# Side-chain changes in a minibinder against an ATP synthase alpha subunit domain

The target was an ATP synthase alpha subunit C-terminal domain-containing protein.

Target sequence: MKKIAGPVKLELAQYREMAAFAQFASDLDASTKQLLNRGARLVEILKQGQYSPLTVSEQVVSIYAGVRGYLDKIAVNDVVRFETEVLNEIRSSHGDLLDAIANEKELSKENDDKLKSILDNIVEKFTSN

Starting minibinder, 63 residues: SEELEYRLREAIAREAPDYDENDPEDILLLFAAAFRGAKDAAYYPEEELARRAVYIFRILKNG

Predicted complex (target, then binder):
Amino acid sequence: MKKIAGPVKLELAQYREMAAFAQFASDLDASTKQLLNRGARLVEILKQGQYSPLTVSEQVVSIYAGVRGYLDKIAVNDVVRFETEVLNEIRSSHGDLLDAIANEKELSKENDDKLKSILDNIVEKFTSN
Amino acid sequence: SEELEYRLREAIAREAPDYDENDPEDILLLFAAAFRGAKDAAYYPEEELARRAVYIFRILKNG
């Protein structure tokens, strides 16, 4: 338990320091603000507890959602629940996509398009409720 | 951690030579991959966390 908290706490502090510095820079362009906002949502996922490790394929899906904008409209307090719903959907209905990601050294256009479609549907359901 | 940062730099040099440390998008992507992987720190040594982070970076930067 303490081993996990130590390394994570330091990296979280480094991100927070960078984000705080950027917040004082009043002339941040829109793309930089968007990147920082996406980073904040990914950090929130890190702060909440986890009961089992993810495979590398599942980590790819989680990071994809965060950096490709699928968390942008999700409230910060809801991002962990959203990640859980995404992973549950993919595990239950799209296990072949997870296998394909694990075996490929790139994200093929076919798998990218599949992942986009899956995430679009879950975001729509999540934000409609 | 200094150890994870060291391992990340080694893995980047070996596996992701197109990483641009001056590009904010590259920084965020690698940082996100490392941070997400850190939730699994109890299950994997830092070298493995670094390799996973760089692997995820490669897949998502060019995919």
């Amino acid at each position: 338990m303490k081993k996990i908290a130590g390394p994570v706490k330091l990296e979280l502090a480094q991100y927070r320091e960078m984000a705080a510095f950027a917040q004082f820079a009043s002339d941040l362009d829109a793309s930089t603000k968007q990147l920082l906002n996406r980073g904040a949502r990914l950090v929130e996922i890190l702060k909440q507890g986890q009961y089992s490790p993810l495979t590398v394929s599942e980590q790819v899906v989680s990071i994809y959602a965060g950096v490709r904008g699928y968390l942008d409209k999700i409230a910060v307090n809801d991002v962990v629940r959203f990640e859980t719903e995404v992973l549950n959907e993919i595990r239950s209905s799209h296990g072949d996509l997870l296998d394909a990601i694990a075996n490929e050294k790139e994200l093929s256009k076919e798998n990218d398009d599949k992942l986009k479609s899956i995430l679009d549907n879950i975001v729509e359901k999540f934000t409609s409720n | 951690s200094e150890e994870l940062e060291y391992r990340l730099r080694e893995a980047i040099a070996r596996e992701a030579p197109d990483y641009d440390e001056n590009d904010p998008e590259d920084i965020l992507l690698l940082f996100a991959a490392a941070f997400r992987g850190a939730k699994d720190a109890a299950y994997y040594p830092e070298e493995e966390l670094a390799r996973r982070a760089v692997y995820i970076f490669r897949i998502l930067k060019n995919g």

In the starting model, binder helices 2 and 3 lay against a largely helical site that included target Y15, L35, L42, L46, V56, V60 and I63. The end of binder helix 2 and the loop after it met the target's Q50 to L54 stretch. All structures and outcomes here were computed, and none was confirmed by experiment. Residues belong to the binder unless marked as the target's.

## Helix 2 and the following loop

Variant 1 made L29R/D40F, and predicted recognition of the target deteriorated relative to the start. L29 had rested against target V67, while D40 had hydrogen-bonded to target Q50, Q59 and the L54 backbone. The variant could not be placed reliably. A charge at a nonpolar contact, or a ring among polar partners, could each explain the loss.

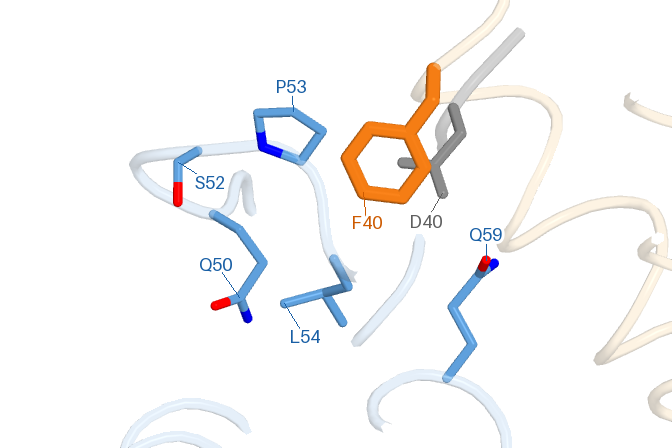
D40F beside target Q50, P53, L54 and Q59, with the old side chain in gray, the new one in orange and target residues in blue. Here and below, any dashes link polar atoms that lie close in one sampled model; the text counts only contacts that most of the models share.

Variant 2, A33F/Y43M, was predicted to bind less tightly than the start, which remained the best design so far. A33 had only grazed target I63, and Y43 had lain against target P53. No dependable arrangement emerged, so crowding by F33 and loss of the aromatic contact with proline remained only possibilities.

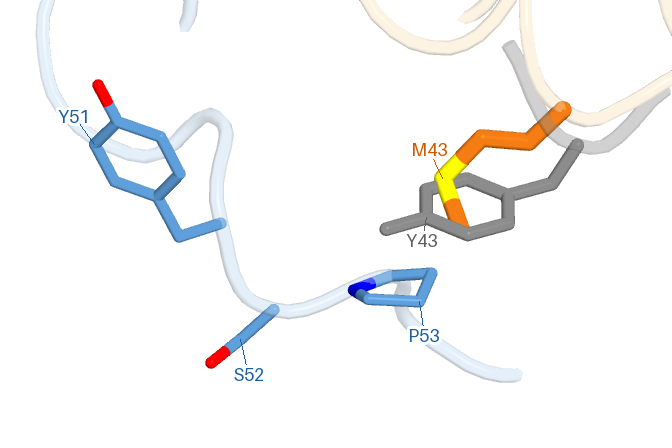
Y43M with target Y51, S52 and P53.

In variant 3, D40Q/G63A favored predicted binding, and both changes were carried forward. Q40 kept the hydrogen bonds to target Q50 and the L54 backbone, gave up target Q59 and reached the target S52 backbone. Glutamine is longer than aspartate and can donate as well as accept, which may suit exposed backbone. Nearby, Y43 gained bonds to the backbone of target Y51 and S52, although R36 lost its bond to target Q50. A63 settled against target L107, which glycine had hardly reached, so either change could have contributed.

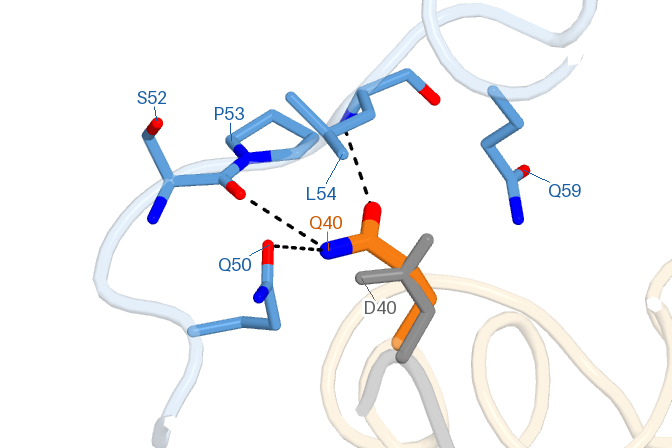
D40Q with target Q50, S52, P53, L54 and Q59.

Variant 4, Y19N/Y43N, seemed to hurt modelled binding severely and left the binder's placement uncertain. Y19 had merely brushed target G6 and P7, whereas Y43 had covered target S52 and P53 and bonded to the backbone there. The short asparagine at 43 was the likelier cause, though it was not tested alone.

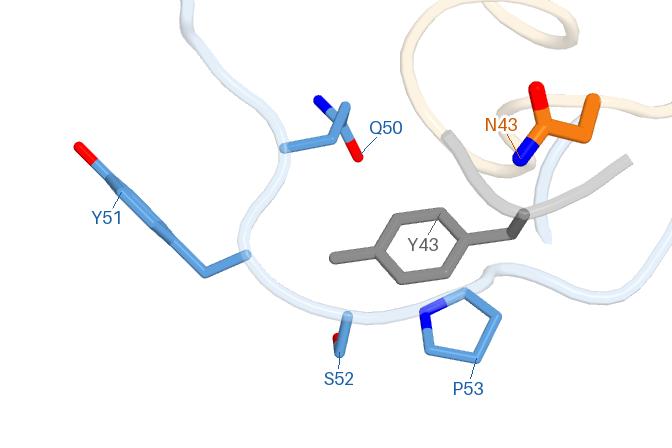
Y43N laid onto the earlier design's pose, with target Q50, Y51, S52 and P53.

## Helices 2 and 3 across the target helices

With R36K/L60I, in variant 5, predicted recognition continued about unaltered, and variant 3 remained the best design so far. K36 preserved arginine's salt bridge to target E83 and its packing against target I45, L46 and I63. Like leucine, I60 sat against target V60, I63 and Y64. Both changes conserved the side-chain chemistry, consistent with the even result.

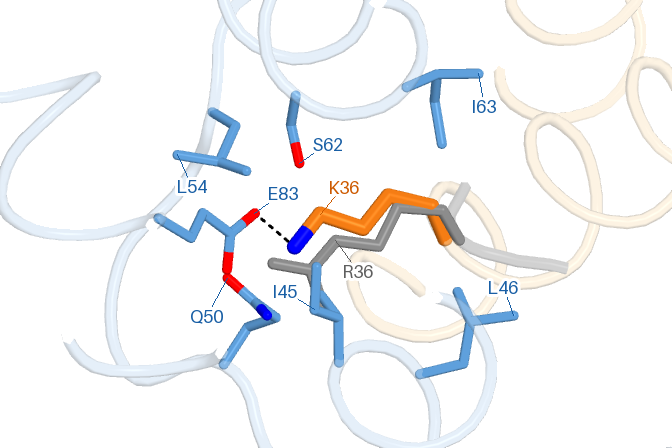
R36K with target I45, L46, Q50, S62, I63 and E83.

Variant 6, L28A/A34L/R52M, was expected to bind less tightly than the best design so far. A28 retained target L35 but lost target Y15 and G39, and L34 found no lasting partner. M52 still touched target V56 but lacked arginine's hydrogen bonds to target Q59 and the L54 backbone. The binder shifted and Q40 lost its bonds to target Q50 and S52, suggesting that the disturbance spread beyond the changed positions.

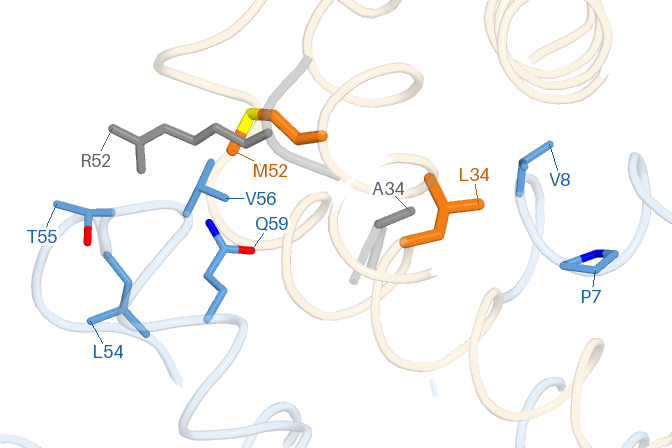
R52M and A34L with target P7, V8, L54, V56 and Q59.

In variant 7, L28V/Y43S disfavored predicted binding. V28 touched target L35 and L36 but no longer target Y15 or G39, and S43 held none of tyrosine's contacts. The binder moved, and Y44 lost its hold on target P53 and L54. Serine has a hydroxyl too, but probably lacked the reach and surface of the ring.

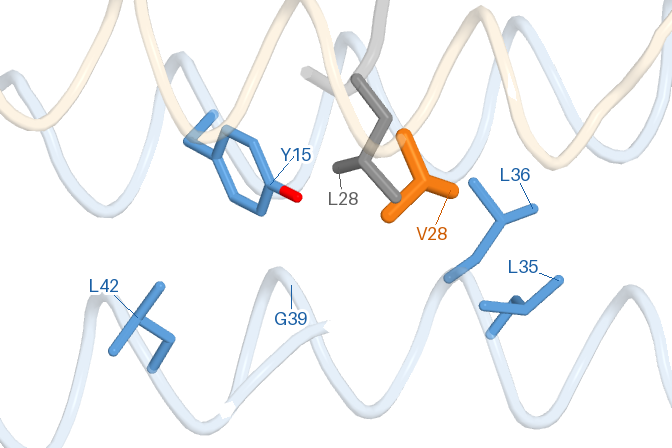
L28V with target Y15, L35, L36, G39 and L42.

Variant 8, K39E/R52P, appeared to hurt computed binding. E39 kept lysine's contact with target Q50 and added target L46, G49 and a bond to the Q50 backbone. P52, however, lost arginine's contacts with target L54, V56 and Q59. That loss, perhaps with strain from proline in helix 3, plausibly outweighed anything gained at 39.

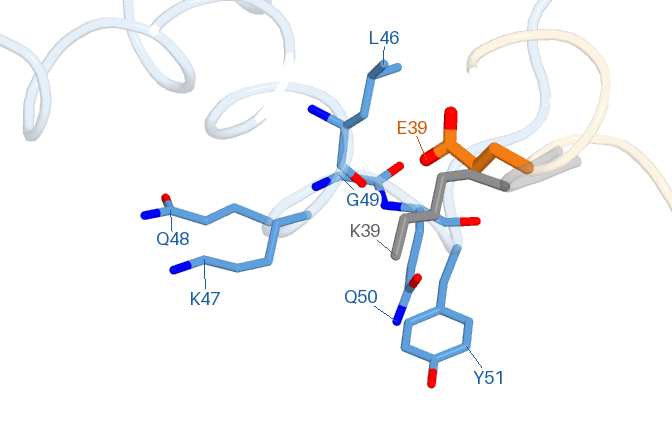
K39E with target L46, K47, G49 and Q50.

When P24V/L60G was made, in variant 9, predicted recognition deteriorated sharply and no trustworthy complex resulted. P24 had only skimmed target L35, but L60 had nestled against target V60, I63 and Y64. Glycine offers no side chain to that nonpolar patch and tends to loosen helices, making it the stronger suspect.

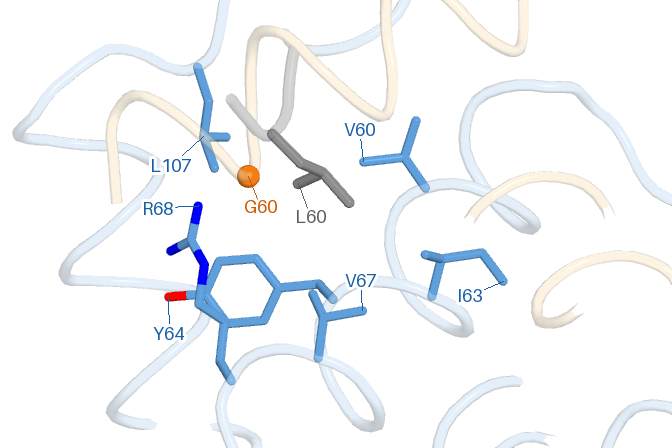
L60G laid onto the earlier design's pose, with target V60, I63, Y64 and R68.

Variant 10, Q40M/L60Y, was modelled as binding less tightly than the best design so far. M40 lay along target Q50, P53 and L54 without any of glutamine's hydrogen bonds. Y60 kept leucine's packing partners, added target V67, and bonded to the backbone of target V60 and Y64, while the bond to target R68 disappeared. Together with variant 1, this suggested that position 40 needed a polar group, although a cost from the bulkier Y60 was not excluded.

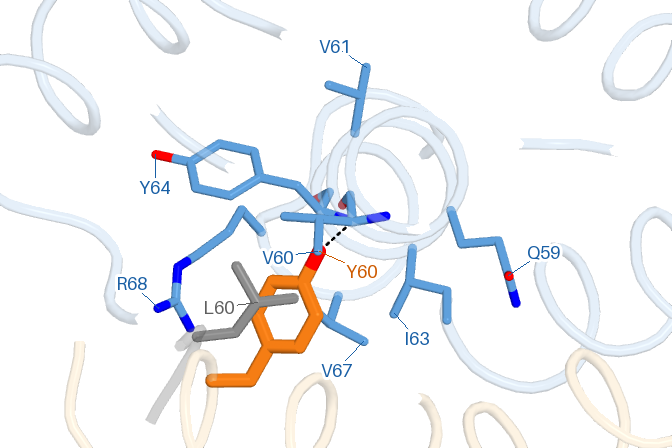
L60Y with target V60, I63, Y64, V67 and R68.

In variant 11, E25W/Y55F had a roughly neutral influence on predicted binding and was not kept. W25 extended the contact with target L35 to target Q34 and R38. F55 stayed on target V56 and met target V60 and A102, but lost target K105 and the bond to the target I101 backbone. Either these contacts mattered little, or gains and losses cancelled.

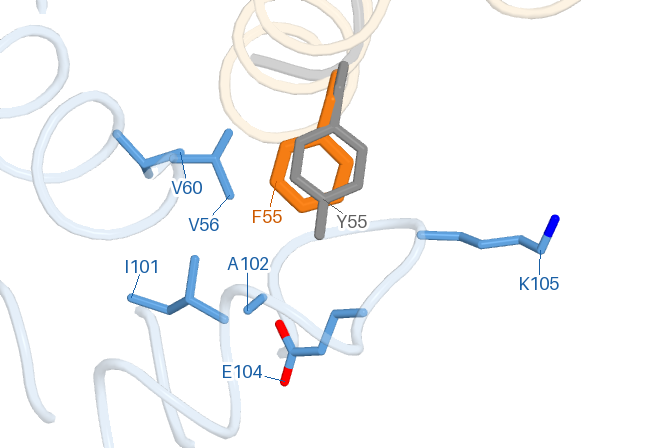
Y55F with target V56, V60, I101, A102 and K105.

Variant 12, G37Y/R58K, seemed to harm predicted binding, and its position on the target was unresolved. G37 had lain just within reach of target Q59, while R58 had no persistent partner. A tyrosine may not have fitted the space beside glycine, but there were no new contacts to confirm this.

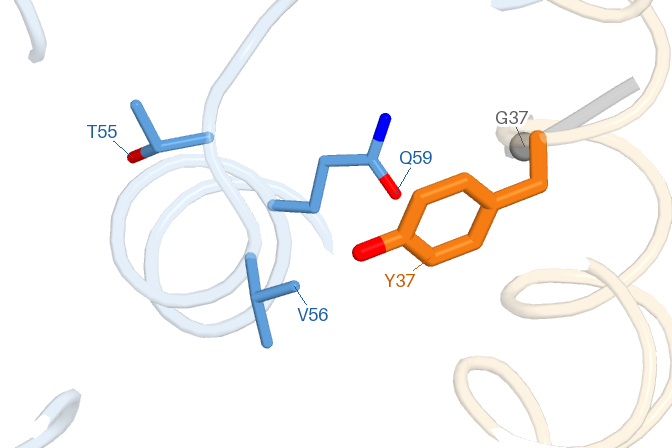
G37Y with target T55, V56 and Q59.

With L28M/I56L, in variant 13, recognition was predicted to worsen. M28 held target L35 but let go of target Y15 and G39. L56 kept target Q59 and V60 but lost target V56 and I63. Both positions stayed hydrophobic, so side-chain shape probably mattered at one or both.

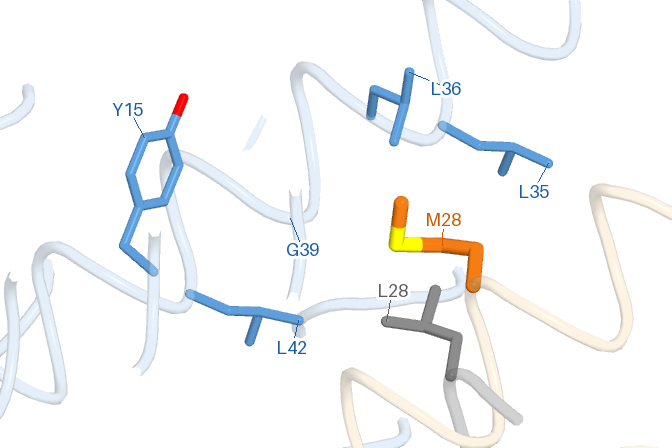
L28M with target Y15, L35, G39 and L42.

Variant 14, L28G/R52L, was predicted to bind far less tightly than the best design so far, still variant 3, and gave no reliable placement. Glycine removed the side chain that had met target Y15, L35 and G39. Leucine could not reproduce arginine's bonds to target L54 and Q59. The result echoed variant 6, again without separating the two positions.

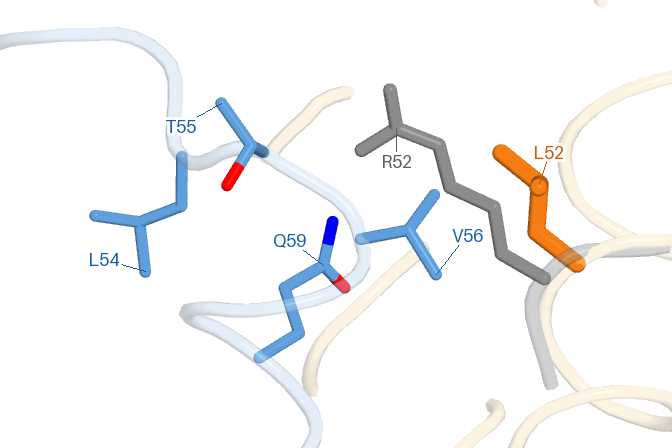
R52L with target L54, T55, V56 and Q59.

## The centre of the site and its flanking loops

In variant 15, A33V/Y55E strongly favored predicted binding, and this became the best design so far. V33 rested against target I63, which alanine had scarcely touched. E55 exchanged tyrosine's packing and its bond to target I101 for a salt bridge with target K105. Elsewhere, Y6 reached target V8 and K9 and R9 bonded to the target V8 backbone, while L28 and A32 lost some packing. Fuller nonpolar contact and charge pairing were both plausible reasons, and neither was isolated.

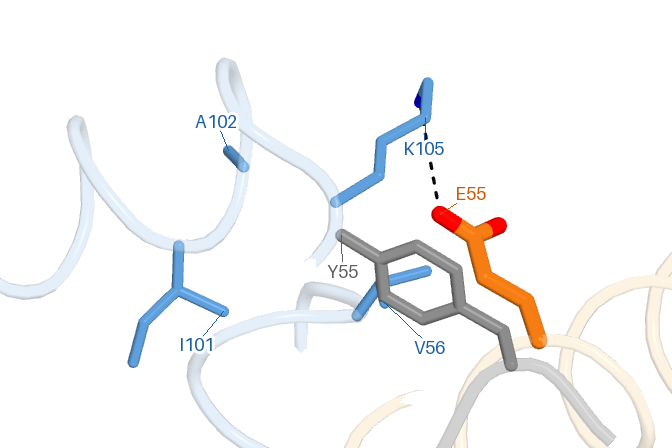
Y55E with target V56, I101, A102 and K105.

Variant 16, F31E/R36Q/L60I, seemed to help modelled binding further, and all three changes were kept. E31 stayed beside target L10 and traded target Y15 for target L12, while L28 regained target Y15. Q36 gave up the salt bridge to target E83 and the bond to target S62, kept target L46 and I63, and hydrogen-bonded to target Q59. The recent Y6 and R9 contacts were lost. I60 reproduced leucine's contacts, as in variant 5, which pointed tentatively to position 31 or 36 as the source of the gain.

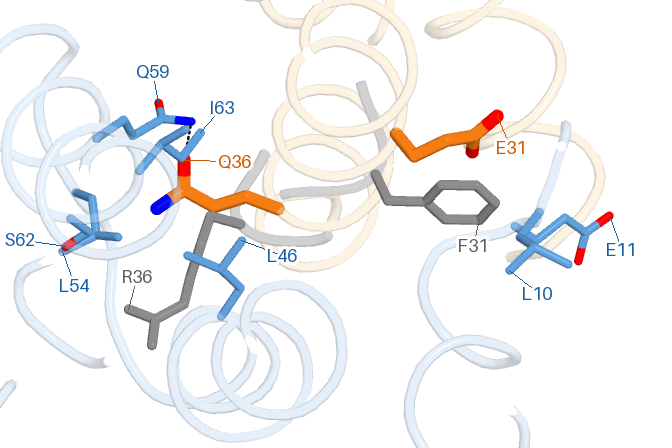
R36Q and F31E with target L10, E11, L46, Q59, S62 and I63.

Once I27Y/Y44A was made, in variant 17, predicted recognition fell below that of variant 16. Y27 kept target K9 but exchanged target P7 for target L10. A44 lost tyrosine's contact with target P53 and its bond to the target L54 backbone, and R52 also lost its bond there. A looser hold on that target loop was a likely explanation, though Y27 may have contributed.

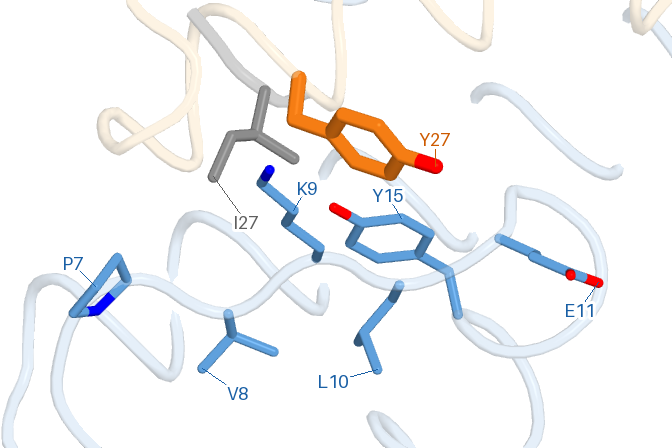
I27Y with target P7, V8, K9 and L10.

## The whole interface

The best design overall was variant 16, carrying F31E/A33V/R36Q/D40Q/Y55E/L60I/G63A. Its interface was modelled with confidence, and its predicted binding was far better than that of the start.

Final sequence: SEELEYRLREAIAREAPDYDENDPEDILLLEAVAFQGAKQAAYYPEEELARRAVEIFRIIKNA

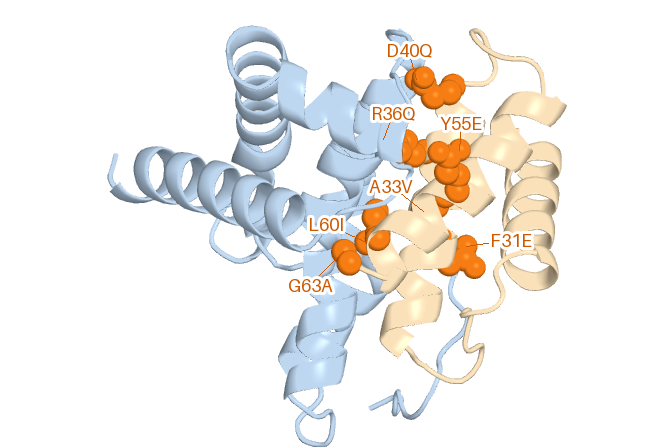
The whole final complex, with the target in pale blue, the binder in pale orange and side chains that differ from the start as orange spheres.

The predictions favored a binder that met the target's Q50 to L54 stretch with hydrogen bonds to its backbone and rings against its proline. That meant glutamine at 40, tyrosines at 43 and 44, and arginine at 52, which also reached target Q59. On the target helices they favored well-fitted hydrophobic side chains: leucine at 28, valine at 33, isoleucine at 56, and leucine or isoleucine at 60, supported by L29, A32, F35 and I59. The best design also placed glutamate at 55 opposite target K105, glutamine at 36 beside target Q59, glutamate at 31 by target L10 and L12, and alanine at 63 against target L107. A salt bridge to target E83 appeared dispensable.

Because changes always came in groups, these preferences were inferences. The predictions went against variants with nonpolar residues at 40 or 52, without the tyrosine at 43 or 44, or with a smaller or more flexible residue at 28. They also disfavored those that put large rings at 33 or 37, or stripped position 60 to glycine.